The site considered here, on the ATP-dependent Clp protease proteolytic subunit from Clostridium, posed a problem of mixed chemistry. Aliphatic and aromatic side chains lay among amides and carboxylates, so a binder had to cover nonpolar surface without depriving the neighboring polar groups of hydrogen-bonding partners. All structures and binding effects described below were computed from modelled interfaces rather than measured.

Target sequence: MNIMEMEQVSANQGRIYLNGVVNEEMAVAVSYYANKIIENNKSYDSLGMKDKKIKTVTLLINSYGGSVIHGNAIIGNIKRLQKHKIKVIGVVESIAYSMAFDIIIHCDERIGYGLSQYLLHQTSFGQGGELKEFEREVEFQKKLWEKSADYYAKLTKIPRERINEIYDRKENFFFDAETALELGVIDKIMC

Starting minibinder, 65 residues: RDELIRALERVLQASARRAAELARERYRNQSSASGSSAANAPIDREMRAVFEIIRIVQLMLALLR

This is the structural model for those sequences.
């Protein structure tokens, strides 16, 4: 059995590996397995087999971030699992940077290994073309940041003033597992 | 068996530390130069390898635990 087949078996059992870049492939995989678990649970309900339902999904997150759009799709599927009464546990073994940071904080239970590291920073964007298009893109990106900042303040203990400071200064705020625990980014350190 | 689990845990820890080092450098290059994809190509290549090691070790630990 090859590595991909082993990952498929794990994912079907509710353990999904989110390694590397947040991209379309990662988002599609999360969507596929979330849907499959939800549908299987519905079948188990109709068959009177509630003991076979998957009630917990674990996301093993080891990512330096990537696409905001696909990261938001992953977060949407986390919320979808939660709506179907499936607890989502996020585990960071190495890194949760940028969009991976956004993903971990939406999990119900958040665990970091002792050497895990985190990055919170503002999103970057590139824009070419005409001035009016640039102005509209800037306005849109500001709104997206405000929504992200609202989530950071709601889902962690990071003060809103600190979140605003990180944005205003274009700070790359790197921090370790102990600081992540203090800031409520993770709930538990697993040594 | 316990010796193998401990060895794999040490590999995971070392790989996690290396992934963090590479990711920090990647972000440093991004902030210091536009069009930094050439500077990040070796970093991205090594990071893919490190994440492959993490992937293998994760699956082995899942089987052993």
């Amino acid at each position: 059995m090859n590595i991909m087949e082993m990952e498929q078996v794990s994912a079907n059992q509710g353990r999904i590996y989110l390694n590397g870049v947040v991209n379309e492939e990662m988002a599609v995989a999360v969507s596929y397995y979330a849907n499959k678990i939800i549908e299987n649970n519905k079948s188990y309900d109709s068959l009177g087999m509630k003991d076979k339902k998957i009630k917990t999904v674990t996301l093993l997150i080891n990512s330096y971030g990537g696409s905001v759009i696909h990261g938001n799709a992953i977060i949407g599927n986390i919320k979808r699992l939660q709506k179907h009464k499936i607890k989502v546990i996020g585990v960071v073994e190495s890194i949760a940077y940028s969009m991976a940071f956004d993903i971990i904080i939406h999990c119900d239970e958040r665990i970091g290994y002792g050497l895990s590291q985190y990055l919170l920073h503002q999103t970057s964007f590139g824009q070419g073309g005409e001035l009016k298009e640039f102005e509209r893109e800037v306005e849109f990106q500001k709104k997206l940041w405000e929504k992200s900042a609202d989530y950071y303040a709601k889902l962690t203990k990071i003060p809103r003033e600190r979140i605003n400071e990180i944005y205003d200064r274009k700070e790359n705020f790197f921090f370790d597992a102990e600081t992540a625990l203090e800031l409520g980014v993770i709930d538990k350190i697993m040594c | 068996r316990d010796e193998l689990i401990r060895a794999l845990e040490r590999v995971l820890q070392a790989s996690a530390r290396r992934a963090a080092e590479l990711a920090r450098e990647r972000y440093r290059n991004q902030s210091s130069a536009s069009g930094s994809s050439a500077a990040n190509a070796p970093i991205d290549r090594e990071m893919r390898a490190v994440f492959e090691i993490i992937r293998i070790v994760q699956l082995m630990l899942a089987l052993l635990r």

The binder met the target with two helices. Helix 1 ran past the target's Tyr113, Leu115, Gln117 and Tyr97 toward Tyr64, while helix 2 reached from Tyr64 across Asn19 and Tyr17 to Ile3, Met6 and Glu7. Each design was made from the running best, initially this starting sequence, and compared with it.

After F51H and R55K, both in helix 2, the binder was predicted to hold the target about as tightly as the running best. Phe51 had lain against the target's Gly20, Asn62, Tyr64 and Ile95. Histidine gave up the last two but hydrogen-bonded with Asn19 and the Gly20 backbone, while Lys55 preserved the salt bridge to the target's Glu7. New polar contacts may have offset the lost packing. Neither mutation was kept.

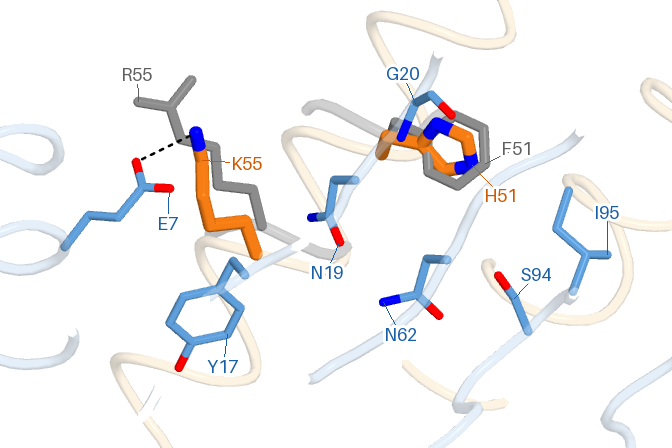
F51H and R55K near the target's Glu7, Tyr17, Asn19 and Gly20, with old side chains in gray, new ones in orange and target residues in blue. Here and below, any dashes link polar atoms that lie close in one sampled model; only those that persist from model to model count as bonds in the text.

The R26H, F51L variant performed on par with the running best in the prediction. His26 only grazed the target's Tyr64, against which arginine had rested, and Leu51 retained only Asn62 among the phenylalanine's partners. Those contacts were apparently dispensable in this background. The starting sequence remained the running best.

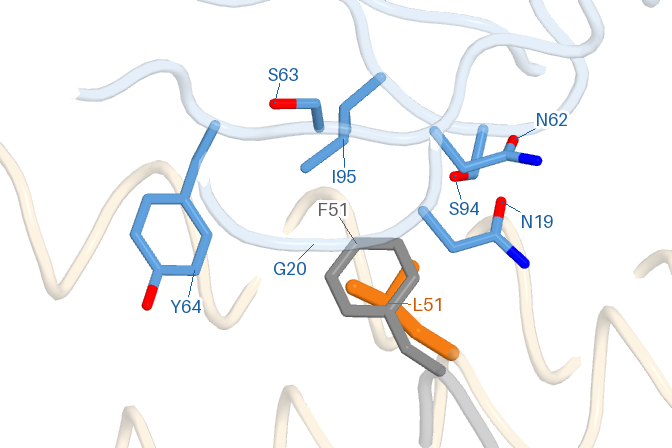
F51L beside the target's Gly20, Asn62, Tyr64 and Ile95.

I56L with L59I gave a binder likely on par with the running best. Binder residue 56 still met the target's Ile3, and residue 59 still met Met6 and Tyr17. This patch seemed indifferent to the branching of two equally hydrophobic isomers, and the pair was set aside.

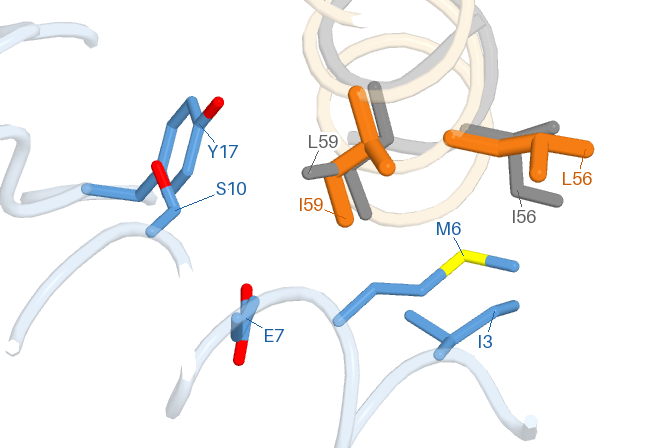
I56L and L59I facing the target's Ile3, Met6 and Tyr17.

The predicted outcome of A16L and R26Y, both in helix 1, was a large stabilization of the complex. Ala16 had reached only the target's Ser94, whereas leucine also covered Glu93. Tyr26 made no lasting contact, although the binder's Tyr27 gained a backbone hydrogen bond with the target's Asn172, and a few packing contacts lapsed elsewhere. Leucine filling space left by alanine was a plausible cause, but the mutations were not tested separately. Both were carried forward.

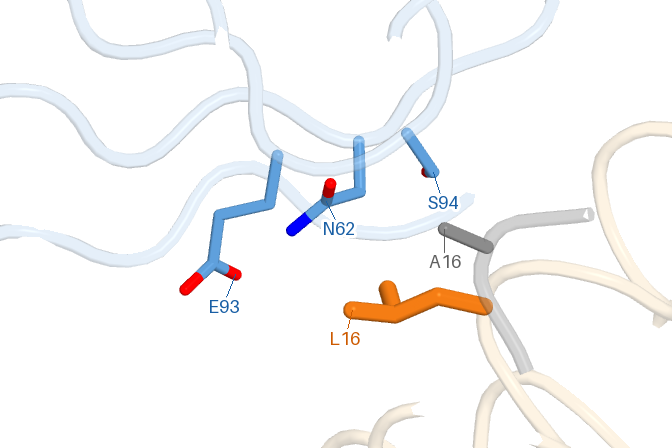
A16L beside the target's Asn62, Glu93 and Ser94.

After A20N and F51S, the modelled binder held on far more loosely than the running best. Asn20 in helix 1 made more contact than alanine had, meeting the target's Ile95 and Gln117 and hydrogen-bonding to Tyr97. Ser51, however, scarcely reached Asn19 and Gly20, and lost Asn62 and Tyr64. A gap left by the ring, the cost of burying an amide, or both could have been responsible. The design was discarded.

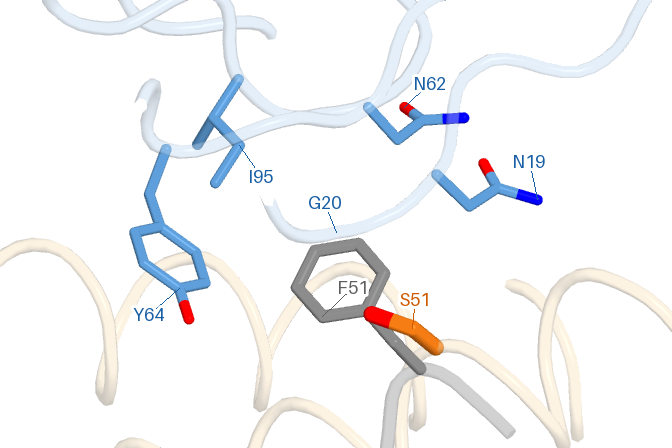
F51S near the target's Asn19, Gly20, Asn62 and Tyr64.

Against the target, the A23L, R24T variant was predicted to perform far worse than the running best. In helix 1, Ala23 had sat against the target's Tyr97 and Arg24 had hydrogen-bonded to Gln117. The variant could not be placed reliably, so its contacts were unknown. Leucine may have been too bulky, or threonine too short to replace arginine. Neither was retained.

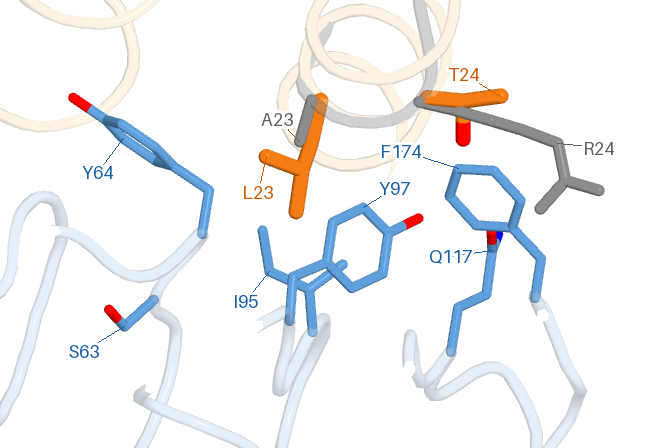
A23L and R24T, laid onto the earlier design's pose, near the target's Tyr97, Gln117 and Phe174.

Y27R with Q58E yielded what was likely a far poorer binder than the running best. Tyr27 had nestled among the target's Tyr64, Tyr97, Leu119 and His121 and hydrogen-bonded to the Tyr64 backbone, while Gln58 had hydrogen-bonded to Asn19 and Glu93. The variant adopted a different pose, with Arg27 bonded to the backbone of the target's Leu47 and Glu58 lacking a stable partner. Losing the ring and placing a carboxylate near Glu93 could each have disfavored the original arrangement. The design was dropped.

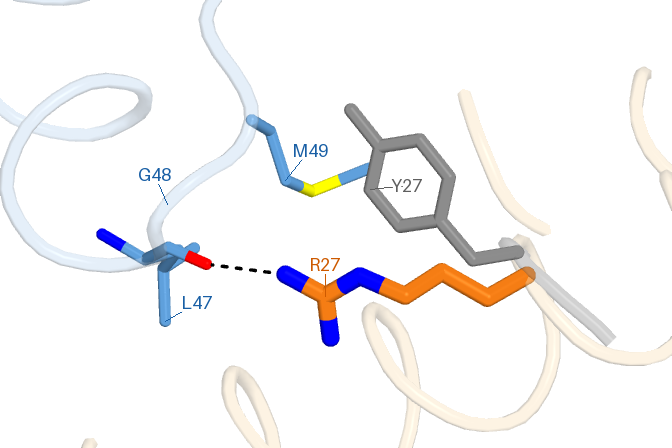
Y27R near the target's Leu47, Gly48 and Met49, with the old binder laid onto the new pose.

A19G and L59V left the computed stability of the complex essentially unchanged. The binder's Ala19 had only brushed the target's Ile95, so glycine had little contact to lose. Val59 kept Met6 and Glu7 but fell short of Tyr17, suggesting that a shorter hydrophobic side chain sufficed there. The running best stood.

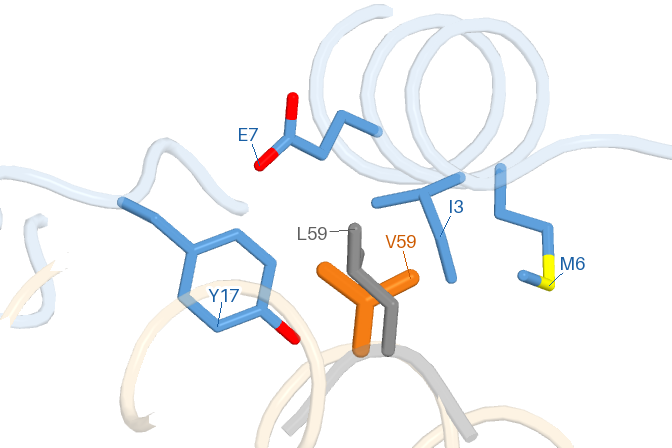
L59V facing the target's Met6, Glu7 and Tyr17.

After Y27L and F51R, the binder was expected to hold the target far more loosely than the running best. No dependable pose emerged. Leucine could supply neither the flat ring nor the hydroxyl of Tyr27, and arginine introduced a charge where Phe51 had covered uncharged residues around the target's Gly20 and Tyr64. Either change might have accounted for the loss, and neither was kept.

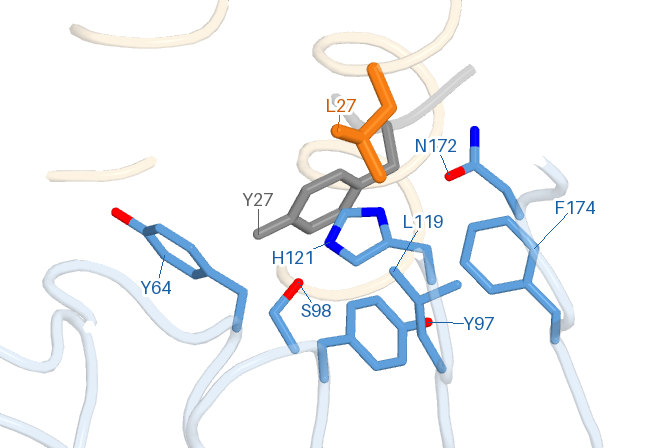
Y27L among the target's Tyr64, Tyr97, Leu119 and His121.

The R1N, L12H variant performed better than the running best in the prediction. The binder's first residue made no persistent contact in either form. Leu12 in helix 1 had also lacked a partner in the running best, but histidine hydrogen-bonded to the target's Glu93. A donor for this carboxylate was the likelier source of the gain, although the binder's Tyr26 also came to rest on the target's Tyr64. This design became the running best.

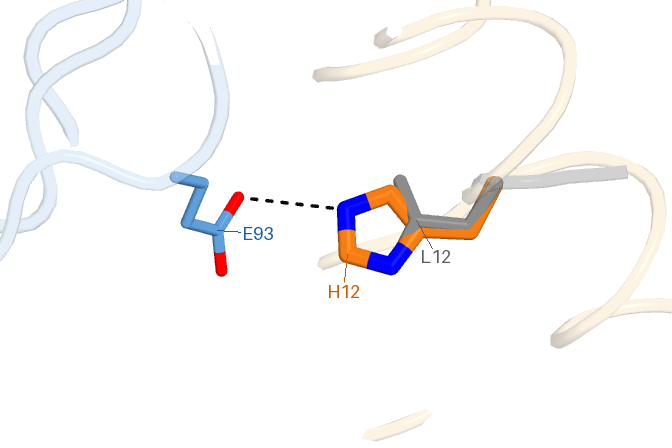
L12H beside the target's Glu93.

A20I with R55T produced a likely better binder than the running best. Where alanine had made only glancing contacts, Ile20 fitted against the target's Ser94, Ile95, Leu115 and Gln117. Nearby, the binder's Leu16 gained Tyr113 and its Arg17 gained Leu115. Thr55 exchanged the salt bridge with Glu7 for a hydrogen bond to Asn19. Fuller nonpolar burial probably helped, though the two contributions could not be separated. Both mutations were carried forward.

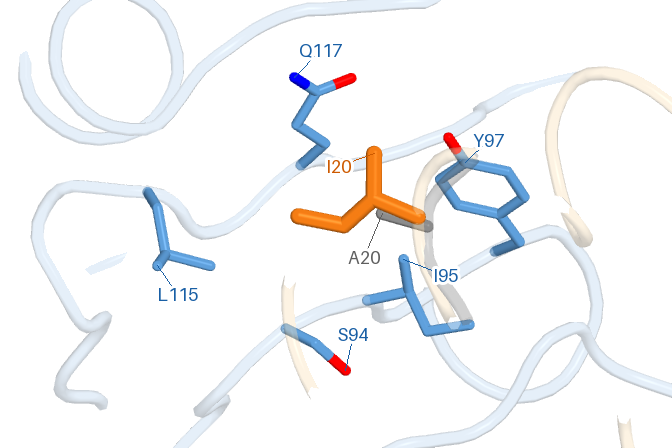
A20I among the target's Ser94, Ile95, Leu115 and Gln117.

The modelled outcome of I54E and L59W, both in helix 2, was a large destabilization of the complex. Ile54 had lightly touched the target's Asn19, Asn62 and Glu93, whereas glutamate found no partner. Trp59 kept Met6 but lost Glu7 and Tyr17. The bond from the binder's His12 to Glu93 also disappeared, along with some helix 1 packing. Repulsion from Glu93 or a poorly fitting indole may have been responsible. The pair was not adopted.

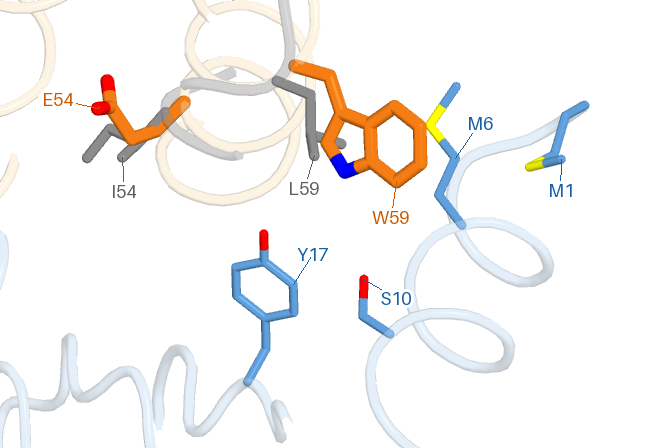
L59W, from the I54E and L59W design, near the target's Met6, Ser10 and Tyr17, with the old binder laid onto the new pose.

After F51Y and L59Y, the predicted hold on the target was about as tight as that of the running best. Tyr51 preserved all the phenylalanine's contacts except Ile95. Tyr59 met the target's Met1, Met6 and Val9 and made a backbone hydrogen bond with Tyr17. Position 59 could thus accommodate a ring, so bulk alone seemed an incomplete explanation for the tryptophan design. The running best was unchanged.

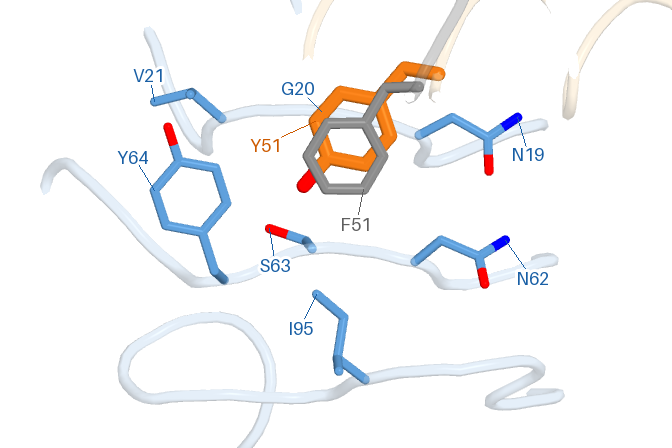
F51Y beside the target's Asn19, Gly20, Asn62 and Tyr64.

The I20N, Y26I variant was computed to perform worse than the running best. Ile26 still lay against the target's Tyr64, but Asn20 kept only Ile95 and Gln117, giving up Ser94 and Leu115. The binder's Arg17 also lost Leu115. Together with the earlier Asn20 design, this suggested that the position preferred a hydrocarbon to an amide of similar size. Ile20 and Tyr26 stayed.

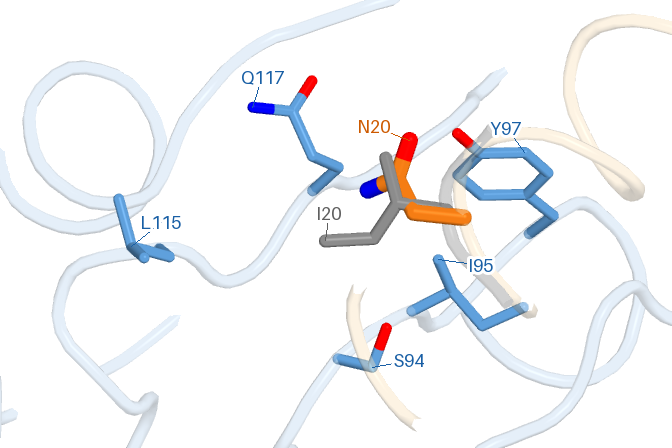
I20N among the target's Ser94, Ile95, Leu115 and Gln117.

L16E with Q58E gave a likely far poorer binder than the running best, and no trustworthy pose. Leu16 had covered the target's Glu93, Ser94 and Tyr113, and Gln58 had hydrogen-bonded to Asn19 and Glu93. In the previous pose, both new carboxylates would have bordered Glu93, making charge repulsion a reasonable inference. The design was discarded.

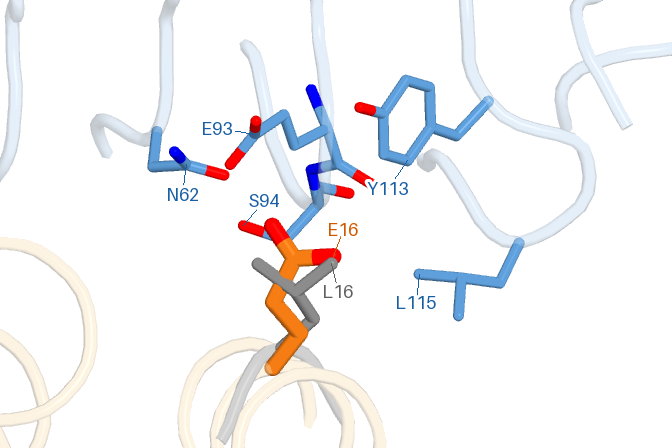
L16E, laid onto the earlier design's pose, near the target's Glu93, Ser94 and Tyr113.

R17V and I54Y were predicted to destabilize the complex. Val17 lost the arginine's contact with the target's Leu115, whereas Tyr54 gained packing against Asn62 and Glu93 and a hydrogen bond to the latter. Meanwhile, the binder's Leu16 shifted from Glu93 and Tyr113 to Leu115, and its Ile20 lost Ser94. Disturbed helix 1 packing may have outweighed the new bond. Neither mutation was kept.

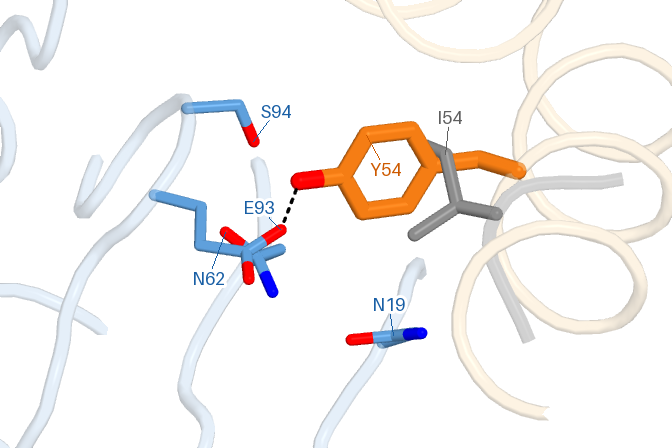
I54Y beside the target's Asn19, Asn62 and Glu93.

After L16K and A19M, the binder was predicted to hold on far more loosely than the running best. Met19 reached the target's Ile95, but Lys16 retained only Ser94 and formed no salt bridge with Glu93. The binder's Arg17 and Ile20 also lost contacts. Since designs with either charge at position 16 fared poorly, nonpolar coverage there seemed more valuable than charge pairing, although each carried a second mutation. The running best stood.

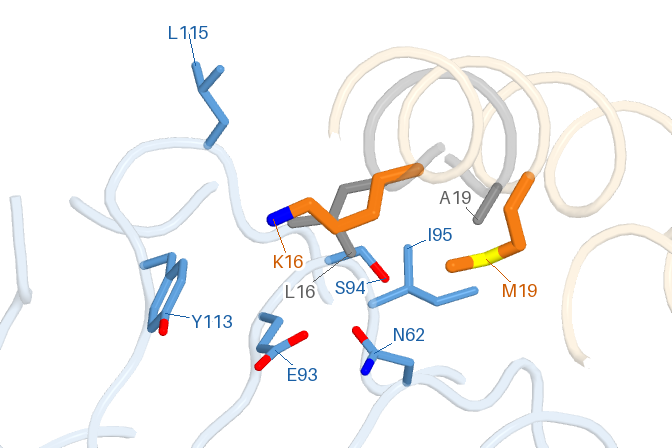
L16K and A19M near the target's Glu93, Ser94, Ile95 and Tyr113.

Against the target, the A19L, S37A variant was predicted to perform better than the running best. Leu19 rested on the target's Ile95, which alanine had only skimmed, and the binder's Tyr27 gained Phe174, while its Arg24 lost Tyr97. Residue 37 had no sustained target contact, though alanine may have favored the formation of helix 2. Added hydrophobic burial was a plausible, unisolated cause. Both mutations were kept.

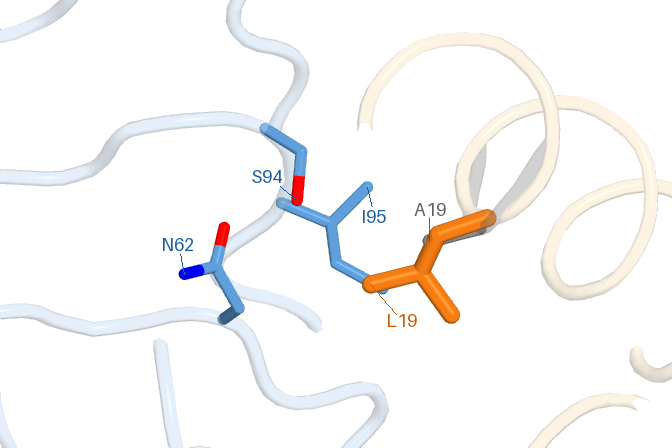
A19L beside the target's Asn62, Ser94 and Ile95.

This design was the best overall. It carried R1N, L12H, A16L, A19L, A20I, R26Y, S37A and R55T, had a confidently modelled interface, and was predicted to bind far better than the starting sequence.

Final binder sequence: NDELIRALERVHQASLRRLIELAREYYRNQSSASGSAAANAPIDREMRAVFEIITIVQLMLALLR

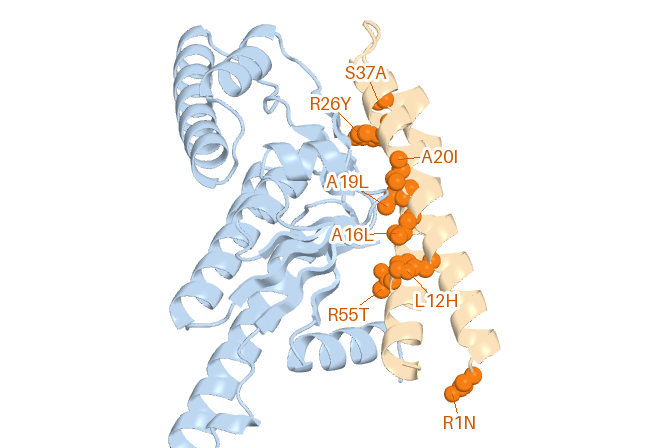
The whole final complex, with the target in pale blue, the binder in pale orange and side chains that differ from the start as orange spheres.

Although every mutation was tested as part of a pair, the predictions consistently favored branched hydrophobic side chains at binder positions 16, 19 and 20, covering the target's Ser94, Ile95, Tyr113 and Leu115. They also favored retaining Arg17 against Leu115, a small Ala23 against Tyr97, Arg24 bonded to Gln117, and Tyr27 within the largely aromatic cluster around Tyr64. The preferred polar contacts came from His12 and Gln58 to the target's Glu93, and from Thr55 and Gln58 to Asn19, while the salt bridge to Glu7 appeared dispensable. Position 51 tolerated Phe, Tyr, His or Leu, and position 59 tolerated Leu, Ile, Val or Tyr. The predictions disfavored designs with a new carboxylate near Glu93 at binder position 16, 54 or 58, lysine at 16, asparagine at 20, serine or arginine at 51, tryptophan at 59, or a replacement for Tyr27.